An isoleucine sits on a helix of the target, a winged helix-turn-helix transcriptional regulator, offering a greasy side chain amid arginine, serine and lysine neighbours. A 71-residue minibinder faces this site with its first and third helices.

Target sequence: MEKRGVVEWIHQSKINQILVSFSVPKTPKQVEKEVRVRKLKMKPFVEKHLVKSLNPEAKKGRFYILTNKARKLLKLSNCKKVINKDWDLIGWIMASPKQRAVVSIVVDSTKRTSEEIRERASQLNPHLSRISTKGILKELISKGLIETEMIERKRYYWMSEKGRLILDNVGWVNENKK

Starting binder: MSREEEEIIAERLVFFILQILEDALYDGKITLEQVEKIIKQFEEYLKENGFTEVLEEVKDVKEDFEEVAKQ

Predicted complex (target, then binder):
């Protein structure tokens, strides 16, 4: 009875489109855009064990993917072996336009001061302050995405090798690339 | 926990709170006087612990709050 109700529910046109969109890792906001729904609530899908979070401790920037149960019900192929990824970091970057703007500048691996980063990132997010830029850079260092060094009495920041590998592995697309 | 790790945690915490204070001041939810009292406590904490580079960063951005308050 309960299984039948779920089968009927997942074959409703919009619900089916949402679930199929989660066949690869996505945030609710990405699926909202793809399926043209607004204010997508994940609770019904999670409670029915149809999706799972890849970074459940994150309060923003959560990535979700279909469970094996959902794939069986939708008659989709099983996902290939999941490579270990730093989804918490990617989710954190995606949670804020300010964080995305700063990351978009540092990905070119050029060594820059915090003010040089702020100036360039403010073209992507005009409300980016000195305080926010410094705060974001300190978080990125803590998360291992960037490195920092004092050079001739100025502090420079740049993408770490670890950060480059993480972004490449999850297929992150720099928003300031056309 | 090493001293370097304590400094990194302190830097992150201080600047996380400064971002919150900046937004709250811009929104009119707190006063510049309230912000200045909190910043003074941060400066005292950073000085007491020898976190000199972060202390100078906090002193440098302190004036930004005055500009926000003029809005």

All structures and outcomes here come from computational prediction, and real binding may differ. Residues numbered up to 71 are the binder's; all higher numbers are the target's.

## Design 1: positions 15, 53 and 63

With leucine in place of Phe15, asparagine in place of Glu53 and aspartate in place of Glu63, is binding worse than in the starting design? Yes, it is predicted to be far worse.

In the starting design, Phe15 lies against the target's Lys134, Gly135 and Lys138, while Glu53 and Glu63 form salt bridges with Arg155 and Arg130. The variant has no reliable bound structure, and the three mutations cannot be judged separately here. The starting design remains the running best.

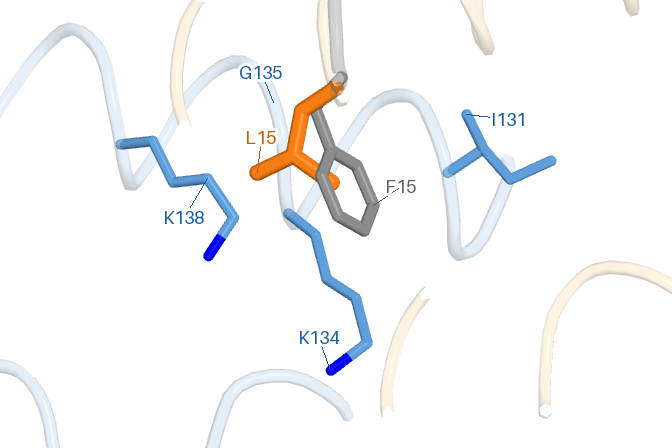
Leucine (orange) in place of Phe15 (gray), laid onto the earlier pose, with the target's Ile131, Lys134, Gly135 and Lys138 in blue. Only one of the repeated predictions is pictured each time, with dashes for its possible hydrogen bonds; only those that persist from model to model count as bonds in the text.

## Design 2: position 16

How would arginine in place of Phe16 change the interaction with the target? It is expected to strengthen it.

Phe16, on the first helix, makes no lasting contact. Arginine reaches the target's Glu139 and forms a salt bridge, the likely source of the gain. This design becomes the running best.

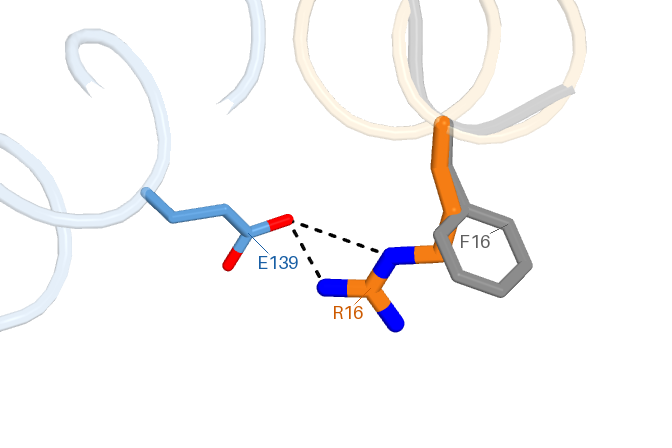
Arginine in place of Phe16, with the target's Glu139.

## Design 3: position 16

Does binding get worse or better with glutamate in place of Arg16? Worse, the prediction says.

The salt bridge to Glu139 disappears, and glutamate finds no other steady partner. An acid is presumably a poor match for the acid opposite, so Arg16 stays.

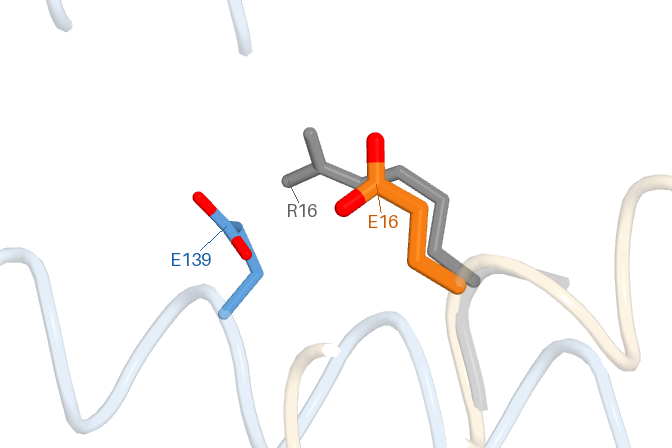
Glutamate in place of Arg16, with the target's Glu139.

## Design 4: position 64

With glutamate in place of Asp64, is binding tightened or loosened? Loosened, by the look of the model.

Asp64, on the third helix, pairs with the target's Arg130. The longer glutamate keeps that salt bridge, touches Ser129, Arg130 and Ile131, and hydrogen-bonds to the backbone of the last two. However, Asp60 loses its own bridge to Arg130, and Arg12 loses contact with Lys138. Those losses may outweigh the local gains. Asp64 is kept.

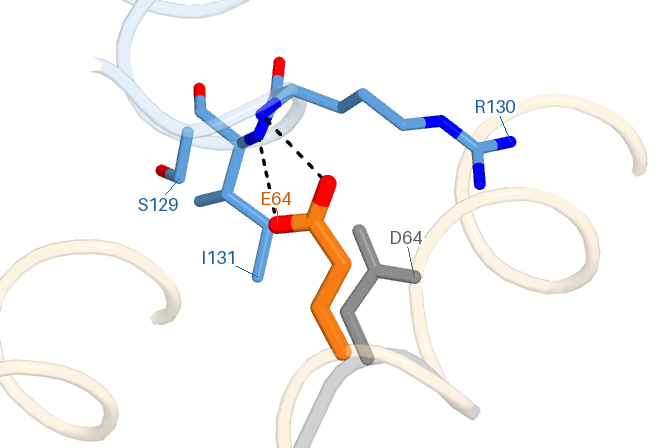
Glutamate in place of Asp64, with the target's Ser129, Arg130 and Ile131.

## Design 5: position 64

What does proline in place of Asp64 do to the bound state? It is predicted to destabilise it greatly.

No trustworthy arrangement of the complex emerges. Proline has no charge to offer Arg130 and no backbone NH to sustain the third helix, and either could matter. The mutation is dropped.

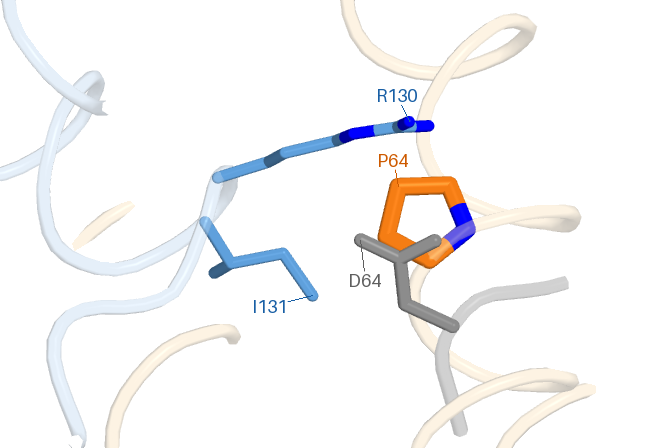
Proline in place of Asp64, with the target's Arg130 and Ile131.

## Design 6: position 15

Is it true that leucine in place of Phe15, on its own, leaves binding unaffected? No, predicted binding drops steeply.

Even without the other mutations of design 1, the binder's placement becomes uncertain. The target's Gly135 has no side chain, leaving room for a flat ring between the stems of Lys134 and Lys138. Leucine is also hydrophobic, but its smaller, branched shape probably fills that space poorly. Phe15 stays.

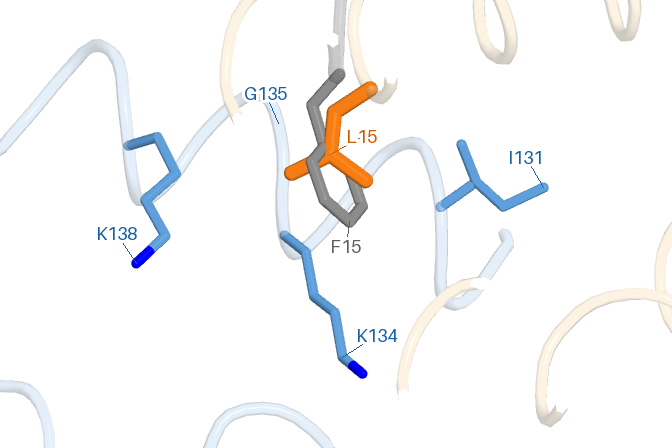
Leucine in place of Phe15, with the target's Ile131, Lys134, Gly135 and Lys138.

## Design 7: position 22

With serine in place of Glu22, is binding worse than in the running best? Yes, far worse in the prediction.

Glu22, on the first helix, hydrogen-bonds to Ser129 in a target loop and rests against Ile131. Serine is likely too short to do either, and the model finds no convincing way to seat the binder. Glu22 is retained.

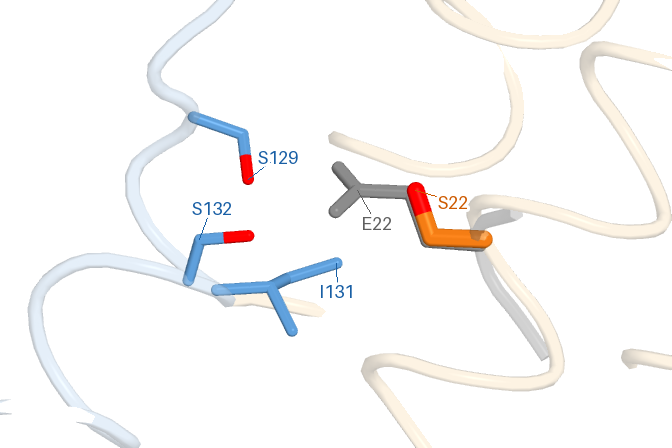
Serine in place of Glu22, with the target's Ser129, Ile131 and Ser132.

## Design 8: position 26

How would glutamate in place of Tyr26 change the interaction? It likely wouldn't, as predicted binding is about the same.

Neither side chain makes steady contact with the target from this spot on the first helix, which probably explains why such different chemistry matters so little. The running best keeps Tyr26.

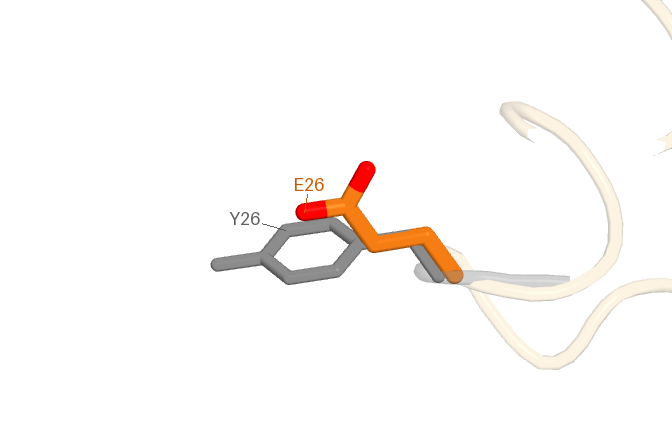
Glutamate in place of Tyr26, with no target residue close enough to draw.

## Design 9: position 11

Does binding get worse or better with serine in place of Glu11? Better, according to the model.

Glu11, on the first helix, forms a salt bridge with the target's Lys138 in the starting design, but only grazes it in the running best. Serine sits against that lysine and hydrogen-bonds to it. A short polar group in steady contact seems worth more than a poorly engaged charge. Ser11 joins Arg16 in the running best.

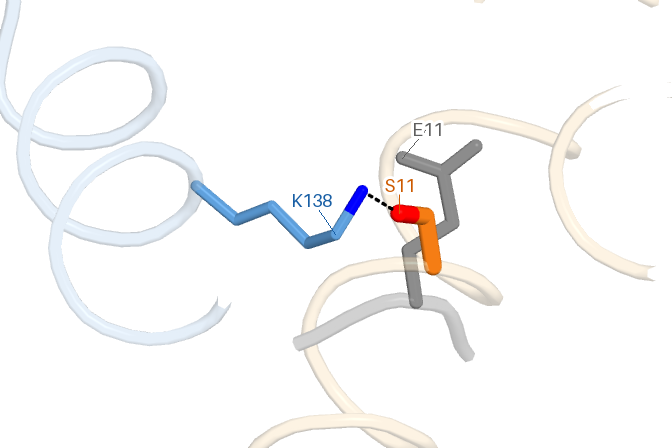
Serine in place of Glu11, with the target's Lys138.

## Design 10: positions 6, 12 and 19

With leucine in place of Glu6, serine in place of Arg12 and arginine in place of Gln19, is binding tightened or loosened? Tightened, by the computed result.

All three lie on the first helix. Position 6 has no steady target contact before or after. Ser12 still touches Lys138 but gives up the arginine's contact with Glu139 and its hydrogen bond to Ser142. Gln19 touches Ile131 and Ser132; Arg19 keeps both, extends across Gly135 and Ile136, and hydrogen-bonds to Gln99.

Elsewhere, Ile8 meets Ser142 and Asp64 meets Ile131, while Ser11 packs less against Lys138 but keeps its hydrogen bond. The reach of Arg19 is a plausible benefit, though no mutation is tested alone. All three pass into the running best.

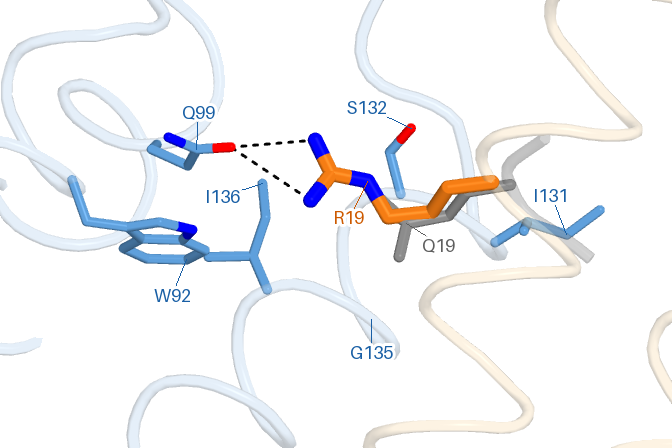
Arginine in place of Gln19, with the target's Trp92, Gln99, Ile131, Ser132, Gly135 and Ile136.

## Design 11: position 61

How does alanine in place of Val61 affect the bound state? Its predicted stability is essentially unaltered.

Both side chains touch the target's Ile131 from the third helix, so a methyl group may be enough here. Asp60 loses its salt bridge to Arg130, while Asp64 packs more closely against that arginine. Val61 remains.

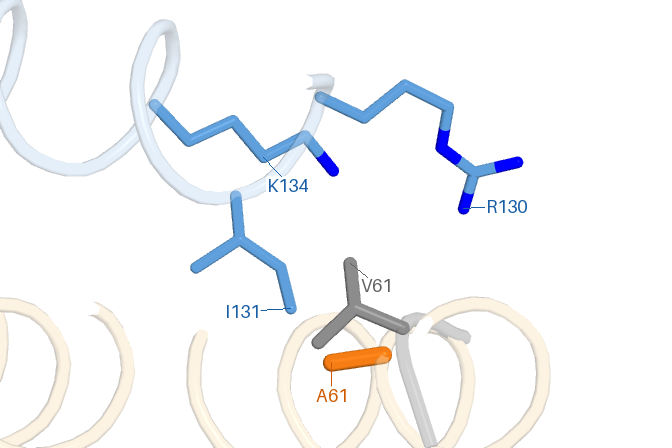
Alanine in place of Val61, with the target's Arg130, Ile131 and Lys134.

## Design 12: position 15

Is it true that tyrosine in place of Phe15 leaves binding unaffected? No, binding is expected to drop.

Tyrosine keeps the ring's contacts with Lys134, Gly135 and Lys138 and adds Ile131, while Arg16 settles against Glu139. But the binder's Glu57 loses its salt bridge to Lys134. The ring appears to preserve the fit, while the extra hydroxyl may disturb that neighbouring pair. Phe15 is kept.

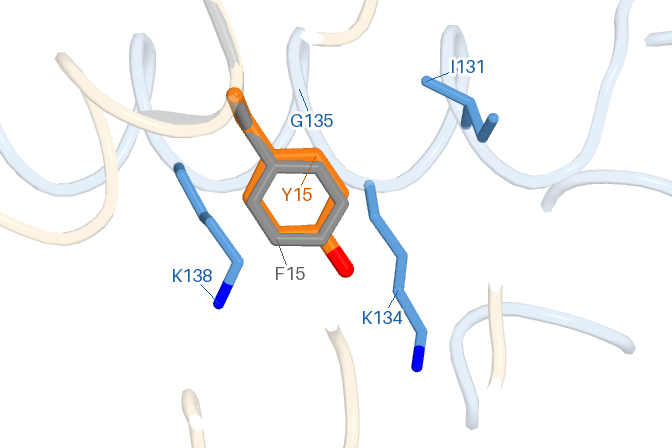
Tyrosine in place of Phe15, with the target's Ile131, Lys134, Gly135 and Lys138.

## Design 13: position 18

With glutamate in place of Leu18, is binding worse than in the running best? Yes, it is modelled as far worse.

Leu18, on the first helix, only brushes the target's Ile131, so its target contacts do not explain why the variant has no dependable bound structure. Perhaps leucine supports the binder's own core, where a charge would be costly. Leu18 stays.

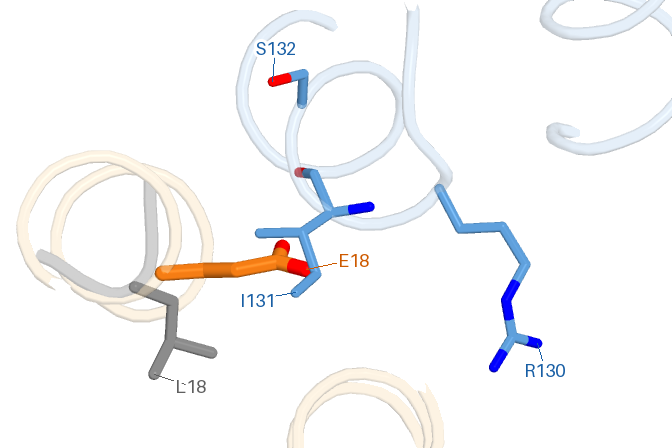
Glutamate in place of Leu18, laid onto the earlier pose, with the target's Arg130, Ile131 and Ser132.

## Design 14: positions 16, 22 and 64

How would tryptophan in place of Arg16, serine in place of Glu22 and glutamate in place of Asp64 change the interaction? Together they are predicted to weaken it greatly.

Trp16 skims Glu139 without a salt bridge, and Ser22 loses hold of Ser129 and Ile131. Glu64 keeps the bridge to Arg130 and again bonds to the backbone of Arg130 and Ile131. Ser11 regains its packing against Lys138, but Arg19 loses its hydrogen bond to Gln99. Ser22 and Glu64 each hurt an earlier running best alone, while the share of Trp16 is unknown. None is carried forward.

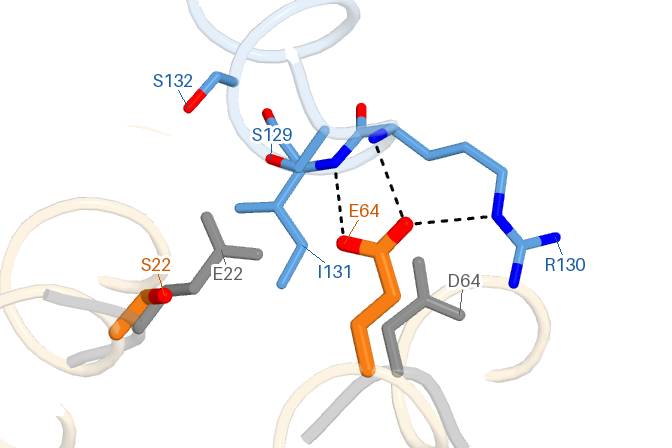
Glutamate in place of Asp64 and serine in place of Glu22, with the target's Ser129, Arg130, Ile131 and Ser132.

## Design 15: position 15

Does binding get worse or better with glutamine in place of Phe15? Much worse, going by the prediction.

As with leucine, the model cannot place the binder with confidence. Flexible, polar glutamine offers no flat face to Lys134, Gly135 and Lys138, which supports the idea that this patch needs a ring. Phe15 remains.

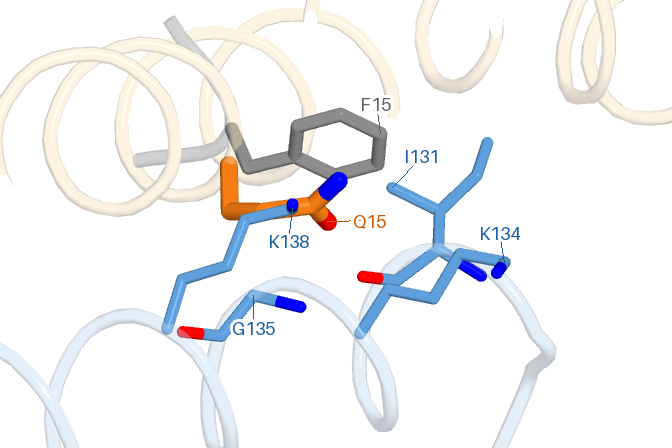
Glutamine in place of Phe15, laid onto the earlier pose, with the target's Ile131, Lys134, Gly135 and Lys138.

## Design 16: position 22

With asparagine in place of Glu22, is binding tightened or loosened? Loosened, the model suggests.

Asparagine still touches Ile131 but loses the hydrogen bond to Ser129. Together with the larger loss for serine, this suggests that the position needs glutamate's reach, and perhaps its charge. Glu22 is kept.

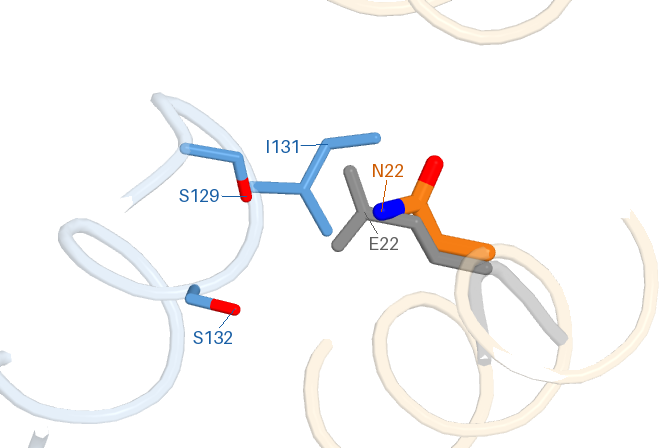
Asparagine in place of Glu22, with the target's Ser129, Ile131 and Ser132.

## What the target wants

The best overall is design 10, carrying Leu6, Ser11, Ser12, Arg16 and Arg19. It is predicted to bind far better than the starting design, with a confidently modelled interface.

Final binder: MSREELEIIASSLVFRILRILEDALYDGKITLEQVEKIIKQFEEYLKENGFTEVLEEVKDVKEDFEEVAKQ

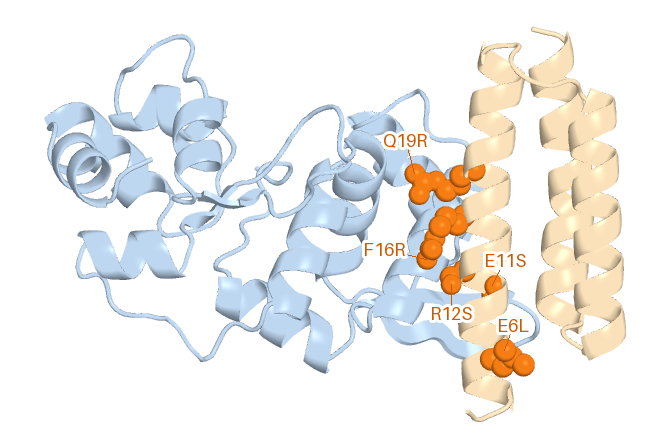
The final complex, with the target in pale blue, the binder in pale orange and the side chains that differ from the start as orange spheres.

On the first helix, the predictions favor phenylalanine at 15 over the target's Gly135, arginine at 16 opposite Glu139, and glutamate at 22 reaching Ser129. They also favor a small polar serine at 11 beside Lys138, and leucine at 18. Arginine at 19, spanning Ile131 to Gln99, is supported only in combination with Leu6 and Ser12.

On the third helix, the favored design sets acids against the target's positive charges: Glu53 with Arg155, Glu57 with Lys134 and Lys138, and Asp60, Glu63 and Asp64 with Arg130. Val61 and Phe65 cover Ile131. Alanine at 61 and glutamate at 26 are tolerated.

The predictions argue against replacing Phe15, especially with a non-aromatic residue, and against an acid at 16 or 18, a shorter side chain at 22, or glutamate or proline at 64. Extra contacts at one position can still accompany weaker predicted binding when neighbouring salt bridges are lost.